# Side-chain recognition between a minibinder and a phage associated protein

The target is a phage associated protein from Neisseriaceae.

Target sequence: MSVKELFKVILDKNKDFPIRTIHRTPMGVLPKPVALSIVQYEDDQGFYLFYLDETGREQTDTYHDTLDSAFKQAEFEFGIRKEEWIQSS

Starting binder sequence: QRFIIPPPADPDQLIRISLNGLTRDEVRRILRRNGIPADYLEDLPRPPPEPVTRPARDEDGRNYLVTLNLNVRKRDGGYAVTLTIRRVEDLDAQ

Structure prediction before any mutation:
């Protein structure tokens, strides 16, 4: 199944923003992601917000029916404004 | 019970649980525990099921209403499941 990256943003490690999400795995609490991307799979009309680690690998995701919802989720969790996103395609 | 996590104490926080490297049978078990038909795994990727609203208790016995959202993806020959838990109401508030 092919996937298309639509937007990407790099998070600032030093940004002073409240912790809005506690991210748990069986191995413990994970650190904040280093980047976010918004992707769309072929034949899926929704959007995934991917939370990327230092290797560029998605560690988790959220699903959104609209692009605006994905932008709002990133703003809620990390304070990322819509204008900070870089369009990839 | 791998998915019994107390609701967040701060109403402005959410809990996200990520489970990677799951087999199909492990995902089917998670779906069953959350009332989702096993045939959901057909035709992934697809929209996640509607969020479920249910009661939850913290370790002090305080009752909350929470929403649970569950996403499933195919990943690296297996599956990844993400659960997002958000507190919506303190049922013991006066």
């Amino acid at each position: 199944m092919s996937v298309k990256e639509l937007f990407k943003v790099i998070l600032d490690k030093n940004k002073d923003f409240p912790i809005r999400t506690i991210h748990r795995t069986p191995m413990g609490v994970l650190p904040k992601p280093v980047a976010l991307s918004i992707v769309q799979y072929e034949d899926d009309q929704g959007f995934y917000l991917f939370y990327l680690d230092e290797t560029g690998r998605e560690q988790t995701d959220t699903y959104h029916d609209t692009l605006d919802s994905a932008f709002k989720q990133a703003e809620f969790e990390f304070g990322i404004r819509k204008e900070e996103w870089i369009q990839s395609s | 019970q791998r998915f019994i996590i107390p609701p967040p104490a701060d109403p402005d926080q959410l809990i996200r649980i990520s489970l990677n490297g799951l087999t199909r049978d492990e995902v089917r078990r998670i779906l069953r525990r959350n009332g989702i038909p096993a045939d959901y795994l057909e035709d992934l990727p697809r929209p996640p099921p509607e969020p479920v609203t249910r009661p939850a208790r913290d370790e002090d016995g305080r009752n909350y209403l929470v929403t649970l959202n569950l996403n499933v993806r195919k990943r690296d020959g297996g599956y990844a499941v993400t659960l997002t838990i958000r507190r919506v109401e303190d049922l013991d508030a006066q």

Every structure and every effect on binding described here is predicted by computation, not measured.

1. The binder mutation N71G is predicted to weaken binding greatly against the starting design, the first running best. N71 lies on a strand and hydrogen-bonds to target D61, whereas the glycine variant cannot be placed reliably on the target. Glycine removes the bonding amide and may also loosen the strand.

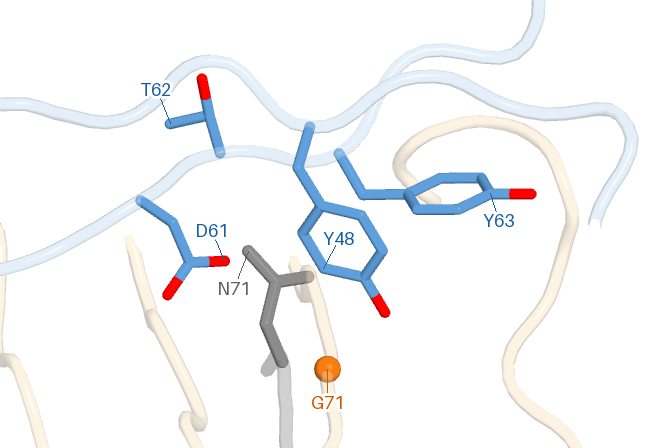
N71G overlaid on the earlier pose near target Y48, D61 and Y63, with the old side chain gray, the new one orange and target residues blue. These views use one predicted model apiece and draw its polar contacts as dashes; some don't hold up in repeat predictions, and the text doesn't count them.

2. P45M is computed to be strongly unfavorable. The loop proline rests against target M1, Y41 and Y48, and with methionine the binding mode becomes uncertain. Both residues are nonpolar, so the compact ring or its restraint on the backbone probably matters.

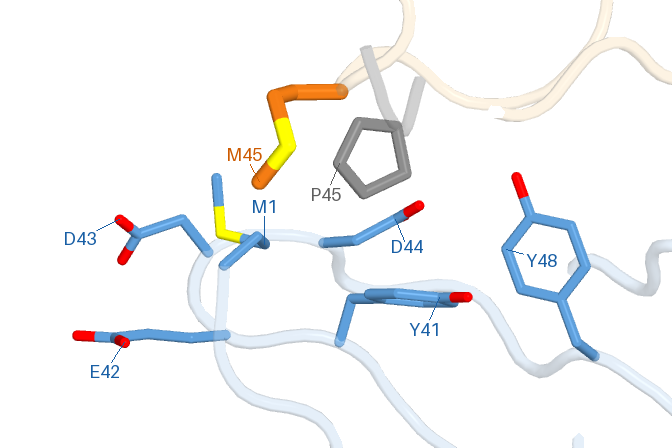
P45M overlaid on the earlier pose, near target M1, Y41 and Y48.

3. P45I/D76Q/R86N is predicted to weaken binding. I45 keeps none of the proline's contacts, Q76 exchanges a salt bridge to target R57 for contact with target M1, and N86 loses a marginal touch on target F76. The binder also shifts, pulling its R16 away from target T21 and Y51. No single mutation can be assigned the loss.

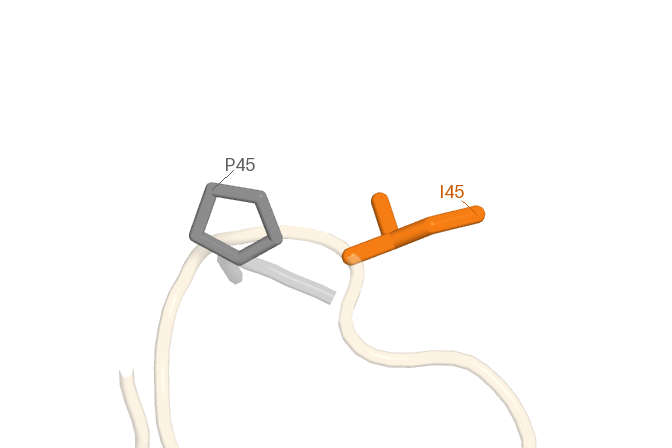
P45I with the old binder overlaid on the new pose, where no target residue is near enough to draw.

4. For D12G/P45V/D76A, the computed effect is strongly unfavorable. The candidate gives up a faint contact from D12 to target R20 and F76, the proline ring and the salt bridge to target R57, and no dependable complex emerges. The result agrees with a need for P45 but does not isolate it.

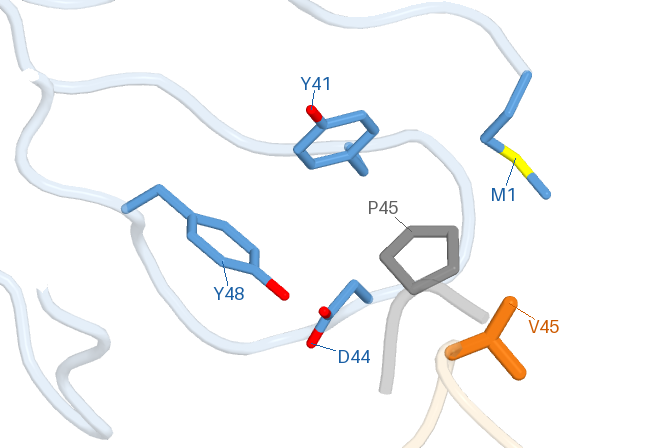
P45V overlaid on the earlier pose, beside target M1, Y41, D44 and Y48.

5. R16H is predicted to strengthen binding, and this candidate becomes the running best. Position 16 sits on the binder's first strand, whose backbone pairs with target I22 and R24 both before and after. Arginine reaches target Y51 and forms a salt bridge with E77. Histidine instead hydrogen-bonds to target H23 and the D61 backbone while nestling against H23, T60 and T62, so a compact polar ring appears to fit better than a long cation. Elsewhere, binder N71 switches its hydrogen bond from target D61 to Y48, and binder R73 gains one to target Y41.

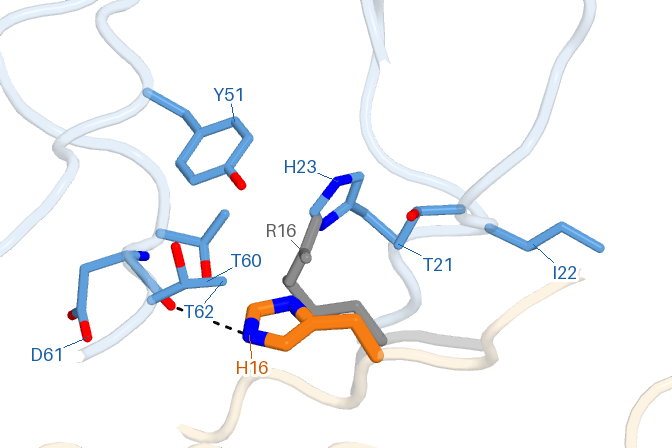
R16H among target residues including H23, Y51, T60, D61 and T62.

6. A large weakening of binding is predicted for P48I. The loop proline lies against target Y63, while isoleucine meets target D65, a poorer partner for a hydrocarbon. Binder N71 also loses its hold on target Y48 and Y63, suggesting that the proline helps position more than its own loop.

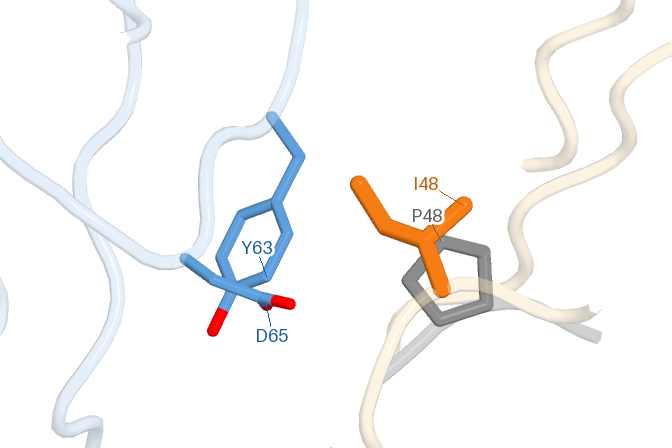
P48I near target Y63 and D65, with the old binder overlaid on the new pose.

7. I17Y is computed to be unfavorable. On the first strand, isoleucine leans on target R24, and tyrosine extends that contact to T25 and P26, although binder N71 leaves target Y63. The wider contact does not explain the loss; the strand may simply prefer a β-branched residue.

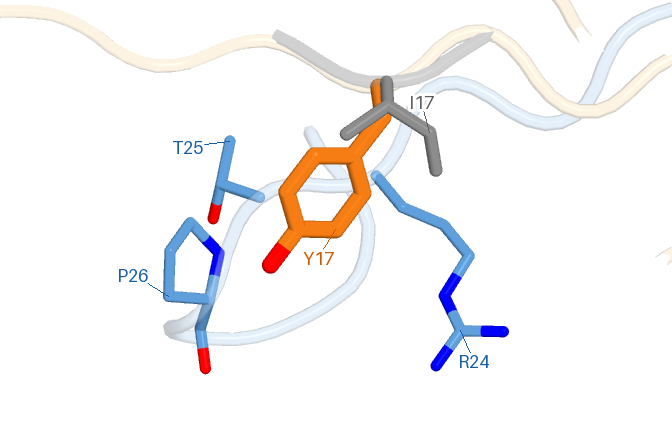
I17Y beside target R24, T25 and P26.

8. P47V leaves predicted binding essentially unchanged and is not kept. In the running best this loop proline only grazes target Y63, and valine makes no lasting contact, so there seems little to lose.

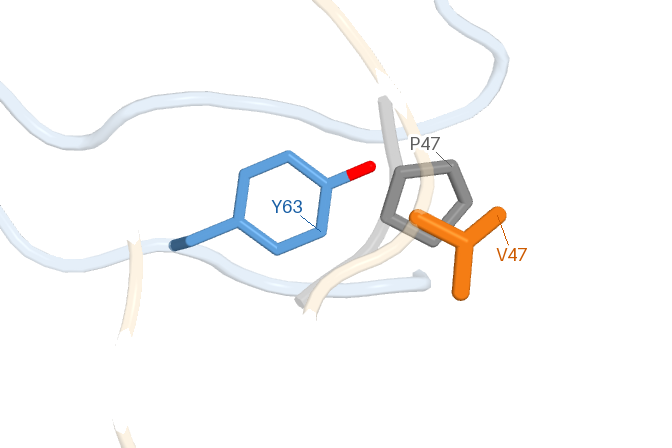
P47V near target Y63.

9. R75K is computed to be about neutral and is set aside. At this strand position lysine preserves arginine's salt bridge and backbone hydrogen bond to target E58. It avoids the nearby positive charge of target R57, but binder R73 loses some packing, and the two effects may cancel.

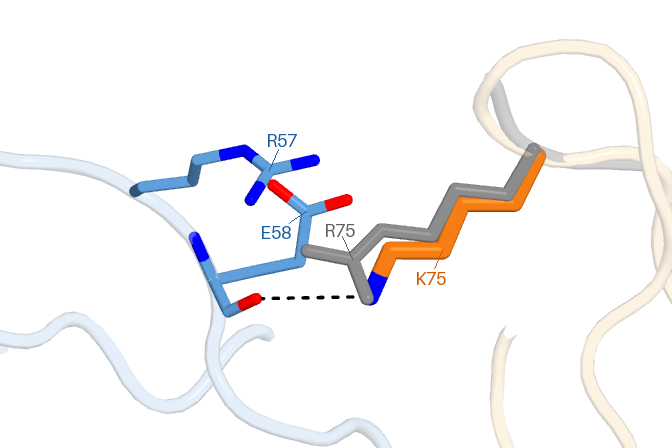
R75K beside target R57 and E58.

10. L14N is predicted to weaken binding. Both residues pair through the backbone with target R20 and I22 and touch T21. Asparagine adds a hydrogen bond to T21 but no longer reaches F76 on the target helix. Losing that aromatic contact plausibly costs more than the new bond returns.

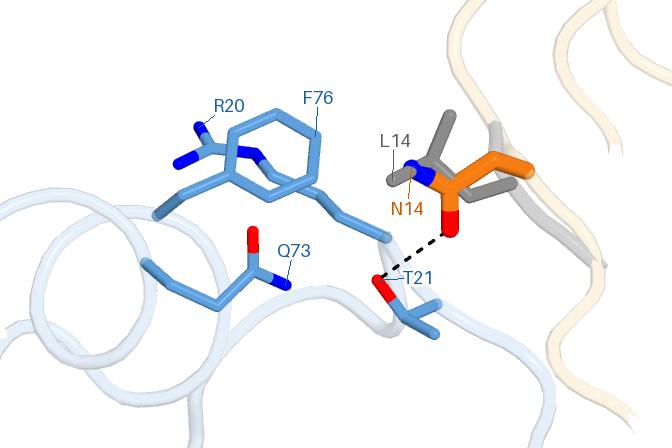
L14N near target R20, T21, Q73 and F76.

11. The combination L14Y/H16Q/S18I is computed to be strongly unfavorable. It enlarges the residue facing target F76, removes the histidine ring, and deletes the hydroxyl that bonds S18 to target T60. All lie on the pairing strand, and with no trustworthy model of the complex their effects cannot be separated.

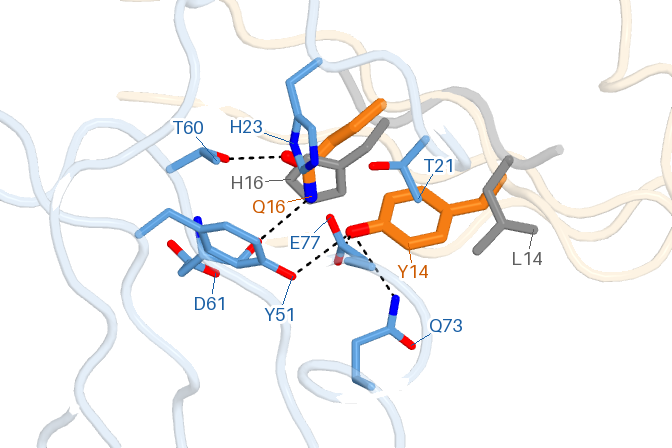
H16Q and L14Y among target residues including T21, H23, T60, D61 and Q73.

12. With L14Y/I15R/K74S, binding is predicted to weaken greatly, and the binder's placement is unresolved. I15 had rested on target I22, a nonpolar partner ill suited to arginine, while K74 had no persistent contact. L14Y recurs from the previous candidate, which makes it suspect without establishing it as the cause.

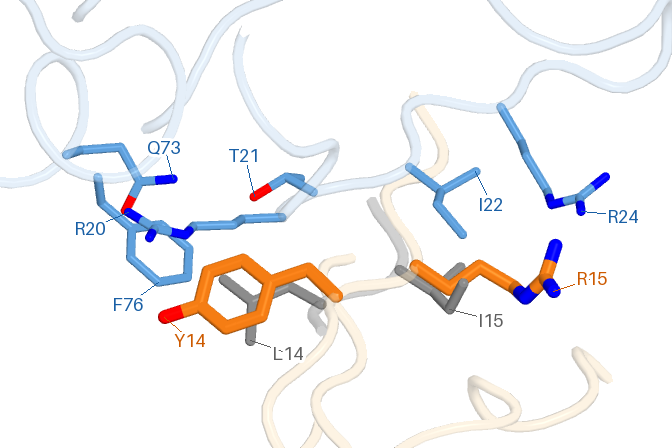
L14Y and I15R overlaid on the earlier pose, near target T21, I22, R24 and F76.

13. R73H is computed to be unfavorable. From its strand, arginine forms salt bridges with target E58 and D61, hydrogen-bonds to Y41 and lies across Y48 and F50. Histidine retains only the Y48 contact. This acidic and aromatic patch seems to need reach and positive charge, and a new bridge from binder R75 to target D61 does not compensate.

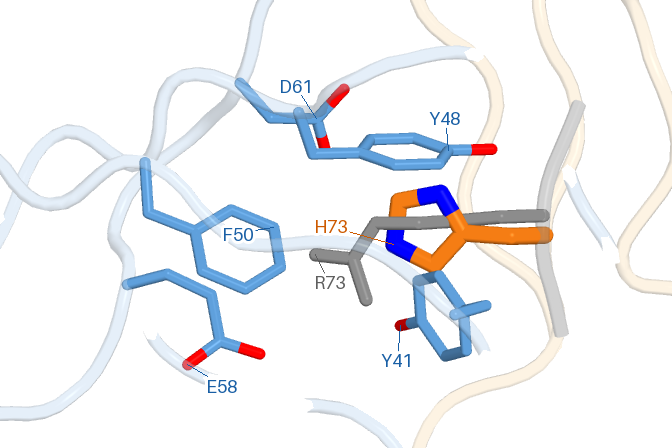
R73H among target Y41, Y48, F50, E58 and D61.

14. D12N/L44I/R75Q has no appreciable effect on predicted binding and is not retained. N12 brushes target R20 and F76 as aspartate did, I44 loses a faint contact with target M1, and Q75 lets go of target E58 entirely. The salt bridge from position 75 therefore looks dispensable, unless the accompanying mutations mask its loss.

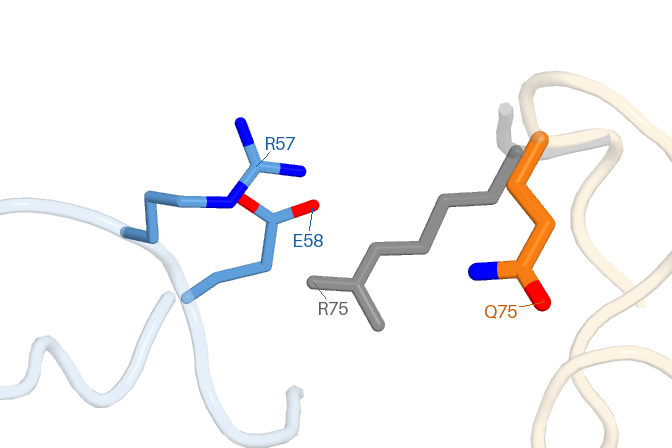
R75Q near target R57 and E58.

15. I17S is predicted to weaken binding sharply. Serine scarcely reaches target R24, and binder P45, N71 and R73 each lose contact with part of the target. Taken with I17Y, this suggests that a medium-sized, branched hydrophobic residue best supports the strand.

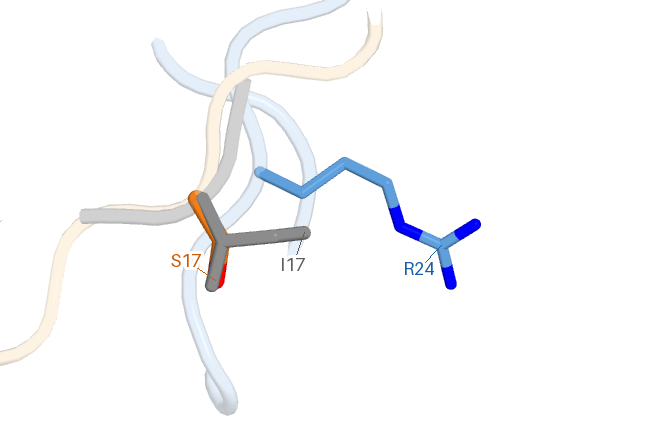
I17S beside target R24.

16. L14E/P47L/R75K is computed to be favorable and becomes the running best, with H16 carried along. E14 keeps the backbone pairing and, unlike asparagine, the contact with target F76, while adding hydrogen bonds to target T21 and Q73, despite the like charge of E77 nearby. L47 only skims target Q45, Y63 and D65, and K75 keeps the salt bridge to target E58. The new bonds make E14 a plausible source of the gain, but it is not examined alone.

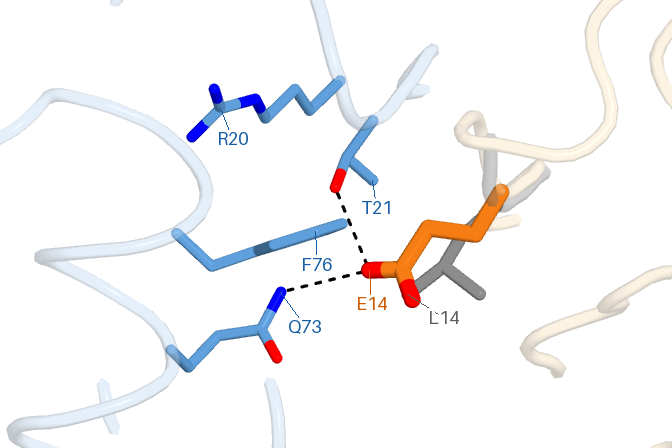
L14E near target R20, T21, Q73 and F76.

17. For S18H, the prediction is a large weakening of binding. Histidine keeps serine's hydrogen bonds to target T60 and the R24 backbone and adds contacts with H23 and T60. However, binder H16 loses its bond to target H23 and its packing against T60, and binder E14 loses its bond to target T21. The larger ring probably competes with H16 for the same surface.

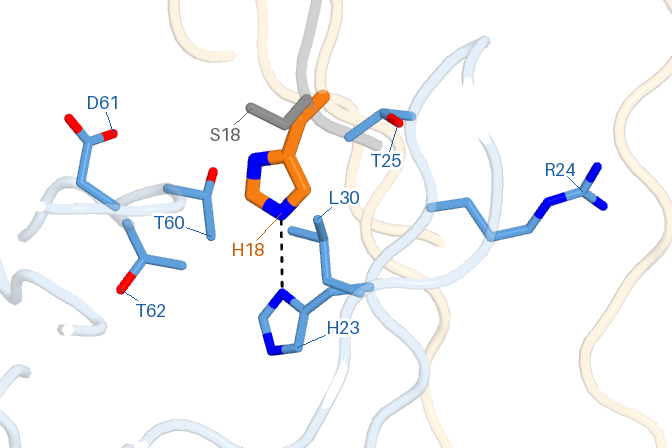
S18H among target residues including H23, R24, T60 and T62.

The best design overall is candidate 16, which differs from the start by L14E/R16H/P47L/R75K. It is predicted to bind much more strongly than the starting design, with a confidently modelled interface.

Final binder sequence: QRFIIPPPADPDQEIHISLNGLTRDEVRRILRRNGIPADYLEDLPRLPPEPVTRPARDEDGRNYLVTLNLNVRKKDGGYAVTLTIRRVEDLDAQ

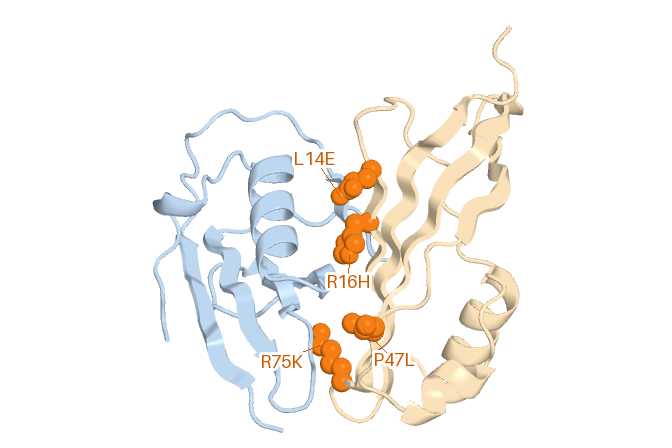
The final complex, with the target pale blue, the binder pale orange and the side chains that differ from the start as orange spheres.

For this target, the predictions favor a binder strand that pairs with the backbone of target R20, I22 and R24 and carries closely fitted side chains. Binder position 14 does best with a residue that reaches target F76, and glutamate there also bonds to T21 and Q73. Position 16 favors histidine against target H23, T60 and T62, position 17 isoleucine against target R24, and position 18 a small serine that bonds to target T60 and leaves room for the histidine.

Beyond that strand, the predictions favor binder N71 bonding to target Y48, a long, cationic R73 bridging target E58 and D61, and loop prolines at 45 and 48, which in the final model meet target D43 and D44, and Y63, respectively. Binder positions 47 and 75 appear more tolerant. The changes to avoid are replacing either of those prolines, stripping the side chain from 71, shortening 73, putting asparagine or possibly tyrosine at 14, making 17 much smaller or larger, and adding bulk at 18.